Fitting an antibody to a loop-rich surface of mRNA interferase

A protein surface that mixes charged side chains, exposed backbone and nonpolar patches poses an awkward chemical problem. A binder has to cover the nonpolar parts closely while compensating each polar group for the water it displaces. Here an antibody Fv faced such a site on a bacterial mRNA interferase. All structures and binding effects below were computed, not measured, and may be mistaken.

Target sequence: MVDYQWGVFWANLDPARGSEQAGVRPVLVVSVEEVNKVLPVLTVLSLTSLKEGRKIYPVEVFLPASETGLPRDSIAMAYQIRSIAKSRLGEKCGAIVSASLREQIRSAVKLYLDL

Starting antibody: VH: EVQLVESGGGLVQPGGSLRLSCAASGFTFSSYEMNWVRQAPGKGLEWVGEIRSKNAGYTTHYAESVKGRFTISRDDSKNSLYLQMNSLKTEDTAVYYCARLFPGFDRSRGRFDYDAPWGQGTTVTVSS VL: DIVMTQTPLSLSVTPGQPASISCKSSQSLKQENYGSSLNWVLQKPGQSPQRLIYEVSNRDSGVPDRFSGSGSGTDFTLKISRVEAEDVGVYYCMQLLRPTTFGQGTKLEIK

This is the structural model for those sequences.
């Protein structure tokens, strides 16, 4: 059984599904798996690739490619939290396995949402 | 009270090495990017480099003028920032400041922290 | 690297009069997810630098409201509506994009 939570998937975030790269981007599933199993939606954070020298804000988390299996170093953006339909999810391209990274992501989301 | 206290400055000959330290207190050090900024006598401010916080993977970046010669490190368990300076040149003569330039997260208050404190500086003189 | 150009480099002002400092960046400071990373820093005589303004127009705590920042893209301005003796020092604009860079500084003096 493949779990959604802590997985990184390609997702079509715009109506133009399967189109240019700008409309398809990696997303990290953060919603709890118990709910993921029964609801037709998931809550995700959008990722962006890390360009050299880019600042990483407290509401963001650095995701090393070596620890996540992503094609390159990336940033998880807590302020890009959104619900999406499961049907928007494409192929899995990585995962957050590290307990330390998972806790950093939780902290960024808590900070952003005033929890 | 937030404090940044630099130490380790002194007189050194060209080609020599020196290690600066910055002791931090009054905030959750691991949550903040730390910077070194220098000021040559009678000149303006020049950024030397940064070391990112834990959530940003501890990555480092340097001004072109110091790449390959200077190394920034930190020890979050000791609330300390370091600057290792090798192959020193006379143009490295400056007051070196430890500074927070970029926002962090204040864990004790659970909020975004925009404060940007600077230390008092430590003087490095590179001269024959 | 982003070059920050300040004008004037030196300014002599009678107390109570306004002052204005321009800062131009060699490329736009607009960011995808955040506003411009343009700050103003003051170094008073014999002191360490201290930030006055962050993200173009936000005053730091304890900074008098006679200081204001404005601008966008590549053009930024720091204004002091009524200069006081305590305002003497060197003013730097700075940007936090990669790499971080400072303007040359504007020395403010009282006539």
């Amino acid at each position: 059984m493949v779990d959604y939570q802590w997985g990184v998937f390609w997702a079509n975030l715009d109506p133009a599904r399967g189109s240019e790269q700008a409309g398809v981007r990696p997303v990290l599933v953060v919603s709890v798996e118990e709910v993921n199993k029964v609801l037709p939606v998931l809550t995700v954070l959008s990722l962006t690739s890390l360009k050299e020298g880019r600042k990483i804000y407290p509401v963001e988390v650095f995701l090393p490619a070596s620890e996540t299996g992503l094609p390159r170093d990336s940033i998880a953006m807590a302020y890009q939290i959104r619900s999406i339909a499961k049907s928007r999810l494409g192929e899995k391209c990585g995962a957050i396995v590290s307990a330390s990274l998972r806790e950093q992501i939780r902290s960024a989301v808590k900070l952003y949402l005033d929890l | 009270e937030v404090q940044l206290v630099e130490s380790g400055g002194g007189l050194v000959q060209p080609g020599g090495s020196l290690r600066l330290s910055c002791a931090a207190s009054g905030f959750t050090f691991s949550s903040y990017e730390m910077n070194w900024v220098r000021q040559a006598p009678g000149k303006g401010l020049e950024w030397v480099g940064e070391i990112r916080s834990k959530n940003a993977g501890y990555t480092t970046h340097y001004a072109e003028s110091v790449k390959g010669r200077f190394t920034i490190s930190r020890d979050d368990s000791k609330n300390s920032l370091y600057l290792q300076m090798n192959s020193l040149k006379t143009e490295d003569t400056a007051v070196y400041y430890c500074a927070r330039l970029f926002p962090g997260f204040d864990r004790s208050r659970g909020r975004f922290d925009y404060d940007a404190p600077w230390g008092q500086g430590t003087t490095v003189t590179v001269s024959s | 690297d982003i070059v920050m150009t300040q004008t004037p480099l030196s300014l002599s002002v009678t107390p109570g009069q306004p002052a204005s400092i321009s800062c131009k960046s060699s490329q736009s400071l607009k960011q995808e997810n955040y506003g411009s990373s343009l700050n103003w820093v003051l170094q008073k005589p014999g002191q360490s630098p201290q930030r006055l303004i962050y993200e173009v127009s936000n005053r730091d705590s304890g900074v008098p409201d006679r200081f204001s920042g404005s601008g966008s893209g590549t053009d930024f301005t720091l204004k002091i509506s009524r200069v006081e003796a305590e305002d003497v020092g060197v003013y730097y604009c700075m940007q936090l994009l990669r790499p971080t860079t400072f303007g040359q500084g504007t020395k403010l003096e009282i006539k």

Antibody residues are marked VH or VL, and unmarked residues belong to the target. Numbering runs sequentially along each chain and follows no antibody scheme. Each round was made from, and compared with, the best design so far, called the baseline.

1. The change VH F102L replaced a CDR-H3 phenylalanine that lay against Lys55, Ile56 and Tyr57 in a target loop. It was predicted to diminish binding and was dropped. The variant could not be placed reliably on the target, so its contacts were unknown. Leucine is also hydrophobic, which suggested that the size or flat face of the ring mattered.

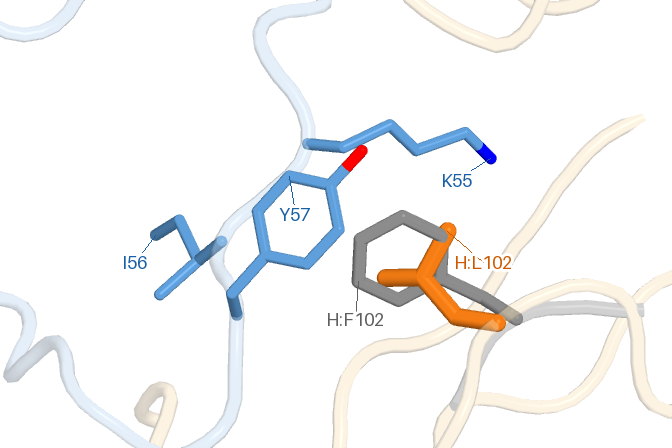
VH F102L beside Lys55, Ile56 and Tyr57, with the old side chain in gray, the new one in orange and target residues in blue. The close-ups each come from a single predicted structure, whose polar contacts are dashed; some don't hold up in repeat predictions, and the text doesn't count them.

2. This round combined VH F102P, at the same ring, with VL N33G, which removed a CDR-L1 side chain resting on Tyr79. The pair diminished predicted binding, and the starting design remained the baseline. No dependable structure emerged. Both changes removed packing surface and could have altered loop flexibility, so either might have been responsible.

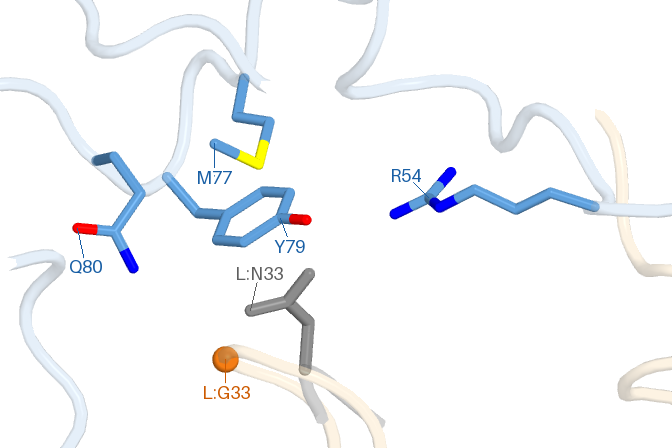
VL N33G with Arg54, Met77, Tyr79 and Gln80.

3. In CDR-H2, VH N55A removed an amide that hydrogen-bonded to the backbone of Tyr57 and Glu60; the residue's own backbone also bonded to that of Phe62. Binding was predicted to diminish, so asparagine stayed. The variant's placement was uncertain, but a methyl group cannot form hydrogen bonds, and the target backbone plausibly lost a partner.

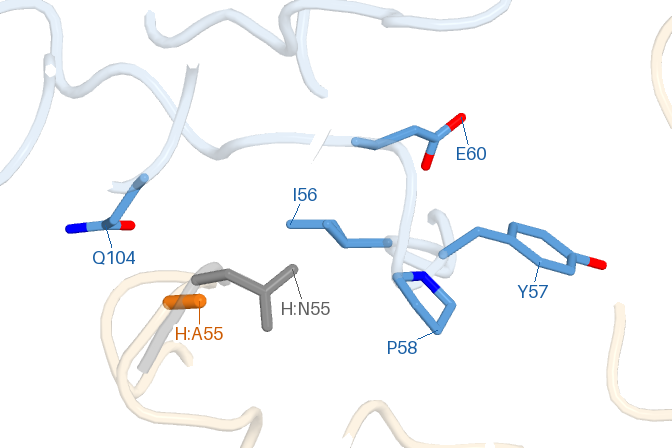
VH N55A among Ile56, Tyr57, Pro58, Glu60 and Gln104.

4. The change VH F112I exchanged a CDR-H3 ring that touched Pro58 and the helix residue Leu111. It was predicted to boost binding and entered the baseline. Isoleucine kept both contacts, while VH Ala56 eased away from Ile56. Since the partners were the same, the reason was not evident, though a compact, branched side chain may have fitted this nonpolar patch more comfortably.

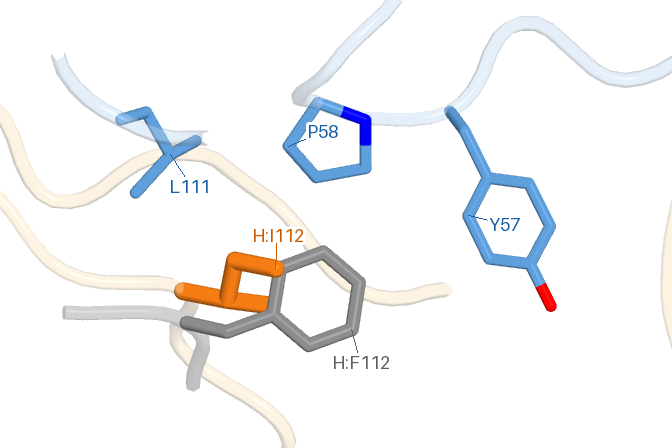
VH F112I next to Tyr57, Pro58 and Leu111.

5. Here VH R111H, at an arginine that only grazed Leu111, accompanied VL N33G, at the asparagine on Tyr79. Together they were predicted to diminish binding, and neither was kept. Histidine also just grazed Leu111, and the glycine backbone hydrogen-bonded to Tyr79. VL Glu32 gained bonds to Gln21 and Thr48, while VL Arg98 left Glu52. The new hydrogen bonds apparently did not repay the loss of one or both original side chains.

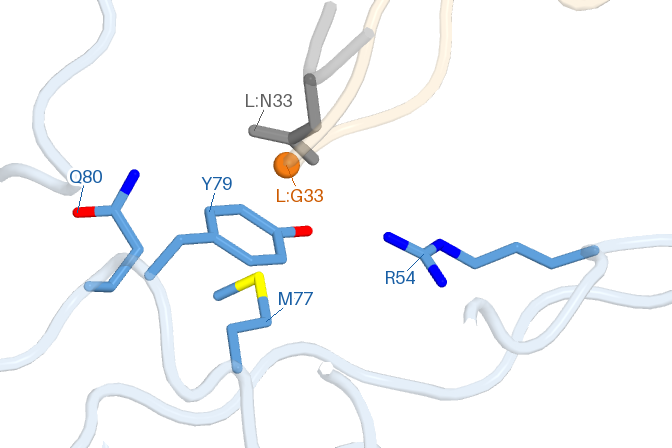
VL N33G near Arg54, Met77, Tyr79 and Gln80.

6. The change VH R107L replaced a CDR-H3 arginine that had no consistent contact with the target. Predicted binding diminished sharply, and the change was discarded. There was no trustworthy model of the complex, and the old contacts did not explain the loss. The arginine may have supported the loop's shape or contributed through its charge at a distance.

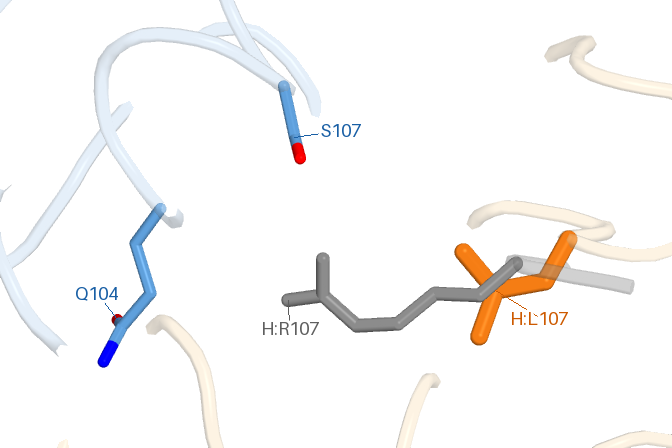
VH R107L with Gln104 and Ser107.

7. With VL N33V, the asparagine against Tyr79 became a branched, nonpolar residue of similar size. This was predicted to diminish binding, so the baseline stood. Valine still touched Tyr79, but VL Arg98 lost its contact with Glu52. Reaching the tyrosine was seemingly not enough, and the position may have needed asparagine's polarity or its backbone preferences.

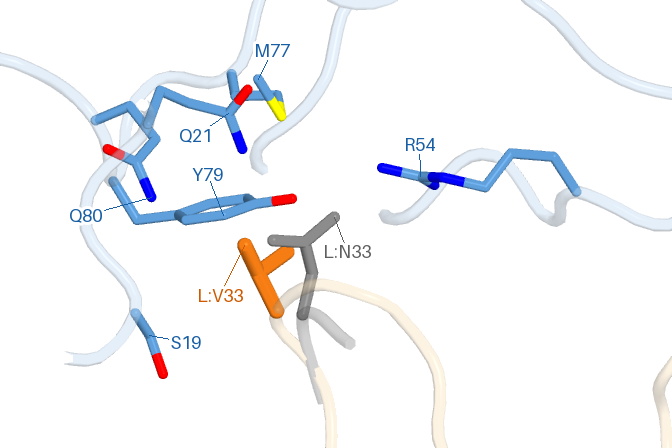
VL N33V among Ser19, Gln21, Arg54, Met77, Tyr79 and Gln80.

8. In CDR-H2, VH A56N enlarged an alanine that by now only brushed Ile56 and Phe62. The change boosted predicted binding and was carried forward. Asparagine settled against Ile56. Elsewhere, VL Asn33 gained a hydrogen bond to Gln21, and VL Arg98 left Glu52 and bonded to the Arg54 backbone, close to the like charge of Lys55. The longer side chain probably filled a gap and may have adjusted how the whole antibody sat.

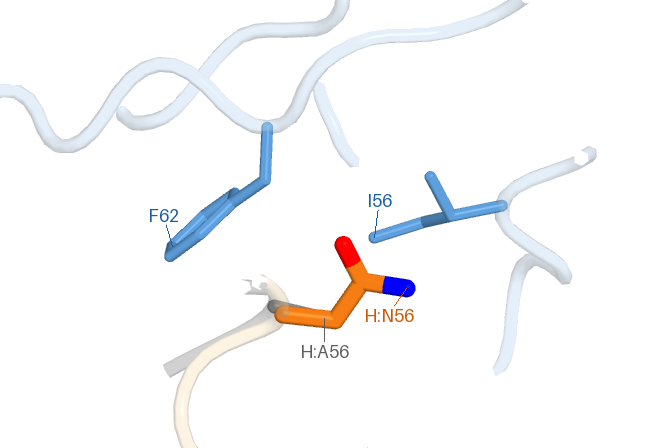
VH A56N beside Ile56 and Phe62.

9. This round paired VH F102Q with VL N33V. In the baseline, the phenylalanine lay on Lys55 and Tyr57, while the asparagine bonded to Gln21 and touched Met77. The combination was predicted to diminish binding greatly and was set aside, with no reliable structure to inspect. Valine alone had cost less in round 7, hinting that losing the ring added to the damage, although the baseline had since changed.

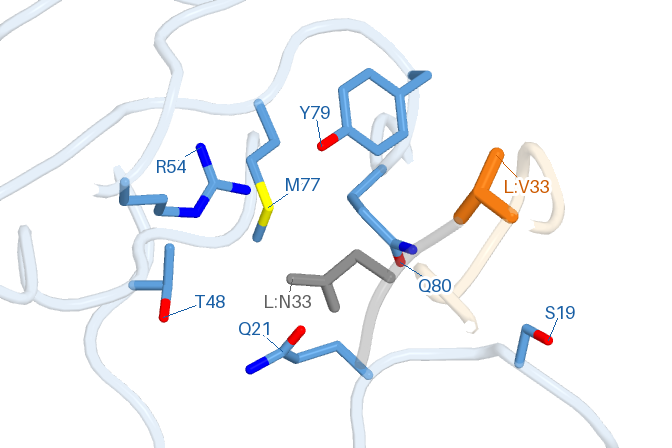
VL N33V laid onto the baseline's pose, with nearby residues including Gln21, Met77 and Tyr79.

10. The change VH G110A added a methyl group to a CDR-H3 glycine that scarcely reached Leu111. Predicted binding was essentially unchanged, and glycine was retained. Alanine stayed equally peripheral, while VH His61 gained contact with Glu52 and VL Arg98 lost its bond to the Arg54 backbone. There seemed to be room for a methyl group but little for it to cover.

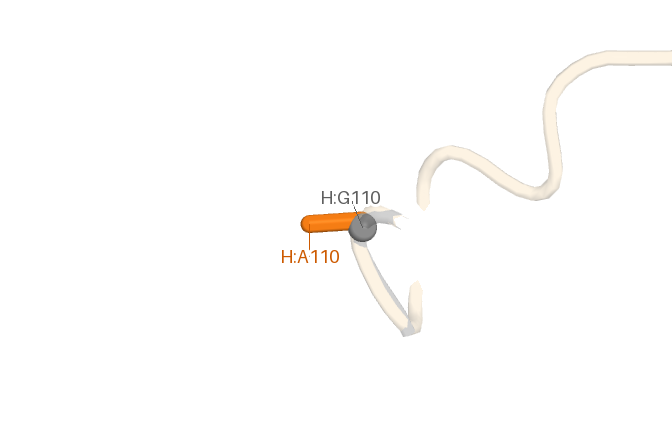
VH G110A, with no target residue near enough to be drawn.

11. Two changes altered charge: VH E33Q neutralized a CDR-H1 glutamate that formed a salt bridge with Lys55, and VL Y34D put an acid in place of a ring lying on Tyr57. Binding was predicted to diminish steeply, and both were rejected. The complex could not be modelled with confidence. Losing the ion pair and putting a carboxylate beside an aromatic ring were both plausible costs, but this round could not separate them.

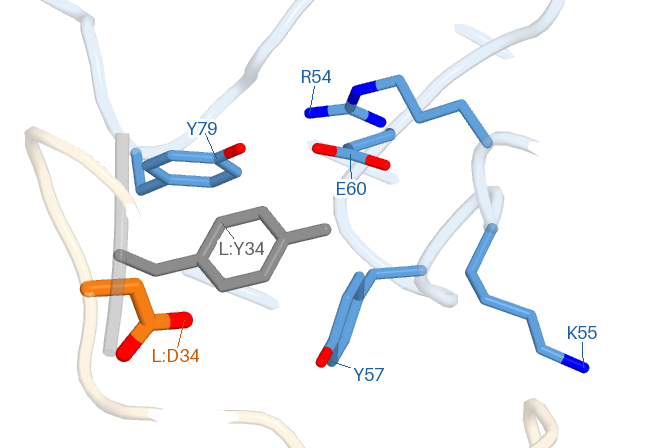
VL Y34D superimposed on the baseline's pose, with Arg54, Lys55, Tyr57, Glu60 and Tyr79.

12. The change VH F102E substituted glutamate for the ring against Lys55 and Tyr57. It greatly diminished predicted binding, so phenylalanine stayed. No clear binding geometry was obtained. An acid near lysine can look attractive, but Lys55 had been paired with VH Glu33 and VH Glu50 from the start. As with leucine, the missing ring was a likely cost, perhaps compounded here by burying another negative charge.

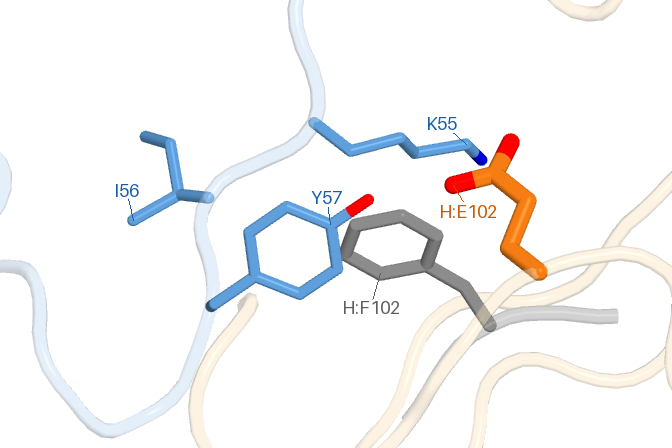
VH F102E beside Lys55, Ile56 and Tyr57.

13. One position along, VH P103Y replaced a proline that rested on Pro58. Binding was predicted to stay about level, and the change was not adopted. Tyrosine reached both Tyr57 and Pro58, but the hydrogen bonds from VL Ser37 to Tyr57 and from VL Arg98 to the Arg54 backbone disappeared. The added packing may simply have offset those losses.

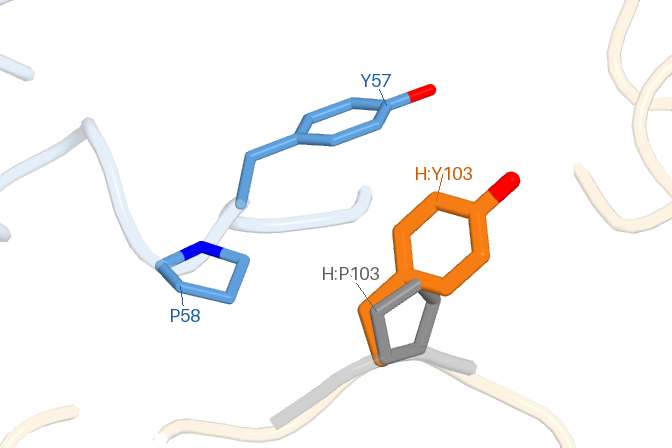
VH P103Y with Tyr57 and Pro58.

14. The change VL Y34M swapped the CDR-L1 tyrosine on Tyr57 for a flexible, nonpolar side chain. It made little difference to predicted binding, and the baseline was kept. Methionine lay against Tyr57 and also Arg54. This suggested that neither the ring nor its hydroxyl was essential, provided a sizeable nonpolar group covered the spot.

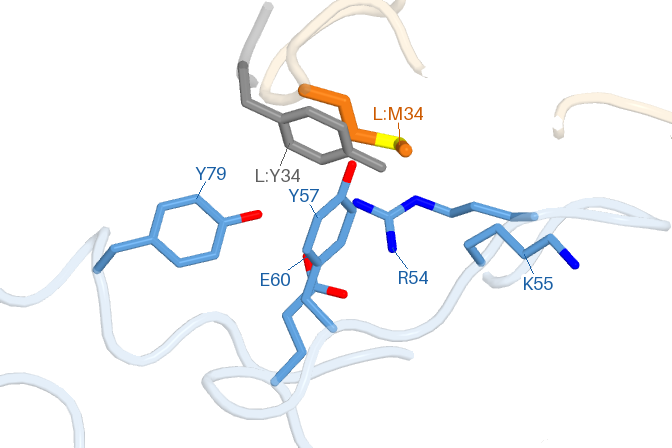
VL Y34M among Arg54, Lys55, Tyr57, Glu60 and Tyr79.

15. Here VL Y34F removed the hydroxyl from that tyrosine, and VL R98V shortened a CDR-L3 arginine. The arginine had bonded to the backbone of Gly53 and Arg54 and touched Gly53 and Lys55, bringing two positive charges together. The pair was predicted to boost binding and joined the baseline. Phenylalanine contacted Tyr57, Glu60 and Tyr79, valine touched Gly53, and VL Asn33 left Met77. VH Arg52 gained a bond to the Gly53 backbone and moved against Lys55, so a like charge remained nearby. Broader ring packing or a better arrangement around Lys55 could have helped, but neither change was tested alone.

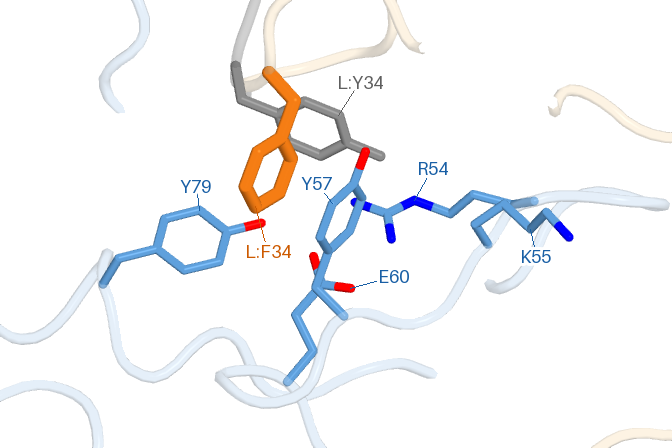
VL Y34F with Arg54, Lys55, Tyr57, Glu60 and Tyr79.

16. In CDR-L1, VL S37L replaced a serine that hydrogen-bonded to Tyr57. Predicted binding held roughly steady, and serine was retained. Leucine made only glancing contact with Lys55 and Tyr57. VL Gln31 also lost its bond to Tyr57 and instead leaned on Arg54 and Lys55. That new packing may have compensated, or the hydrogen bonds may have contributed little.

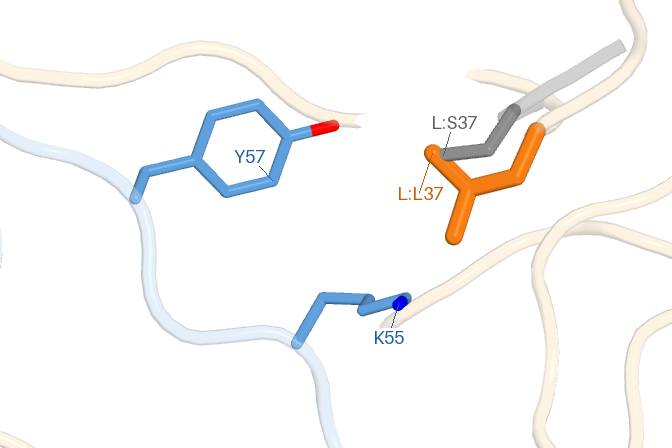
VL S37L near Lys55 and Tyr57.

The best design overall was the baseline from round 15, carrying VH A56N, VH F112I, VL Y34F and VL R98V. It was predicted to bind far better than the start, and its interface was modelled with confidence.

Final antibody: VH: EVQLVESGGGLVQPGGSLRLSCAASGFTFSSYEMNWVRQAPGKGLEWVGEIRSKNNGYTTHYAESVKGRFTISRDDSKNSLYLQMNSLKTEDTAVYYCARLFPGFDRSRGRIDYDAPWGQGTTVTVSS VL: DIVMTQTPLSLSVTPGQPASISCKSSQSLKQENFGSSLNWVLQKPGQSPQRLIYEVSNRDSGVPDRFSGSGSGTDFTLKISRVEAEDVGVYYCMQLLVPTTFGQGTKLEIK

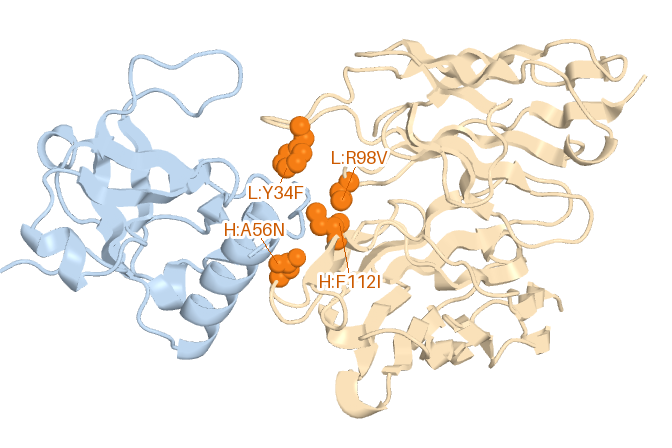
The whole final complex, with the target in pale blue, the antibody in pale orange and side chains that differ from the start as orange spheres.

Taken together, the predictions favored a binder built around the target loop from Gly53 to Pro58. VH Glu33 and VH Glu50 supplied acids for Lys55, VH Arg52 bonded to the loop's backbone, and VH Phe102 laid an aromatic ring across Lys55, Ile56 and Tyr57. Asparagine was preferred to alanine at both VH 55 and VH 56, which in the final model touched Gln104 and Ile56, respectively. The patch formed by Pro58 and Leu111 took nonpolar partners: VH Pro103, VH Phe105 and, in preference to a ring, VH Ile112. Nearby, VH Arg111 formed a salt bridge with Asp114.

Around Tyr57 and Tyr79, the predictions favored asparagine at VL 33 and a large, mostly nonpolar side chain at VL 34, with phenylalanine there doing best in combination with valine at VL 98. The changes to avoid were removing the VH Phe102 ring, trimming VH Asn55 to alanine, putting valine at VL 33, and replacing VH Arg107 with leucine despite its lack of steady contacts. Neutralizing VH Glu33 while placing an acid at VL 34 was also strongly disfavored.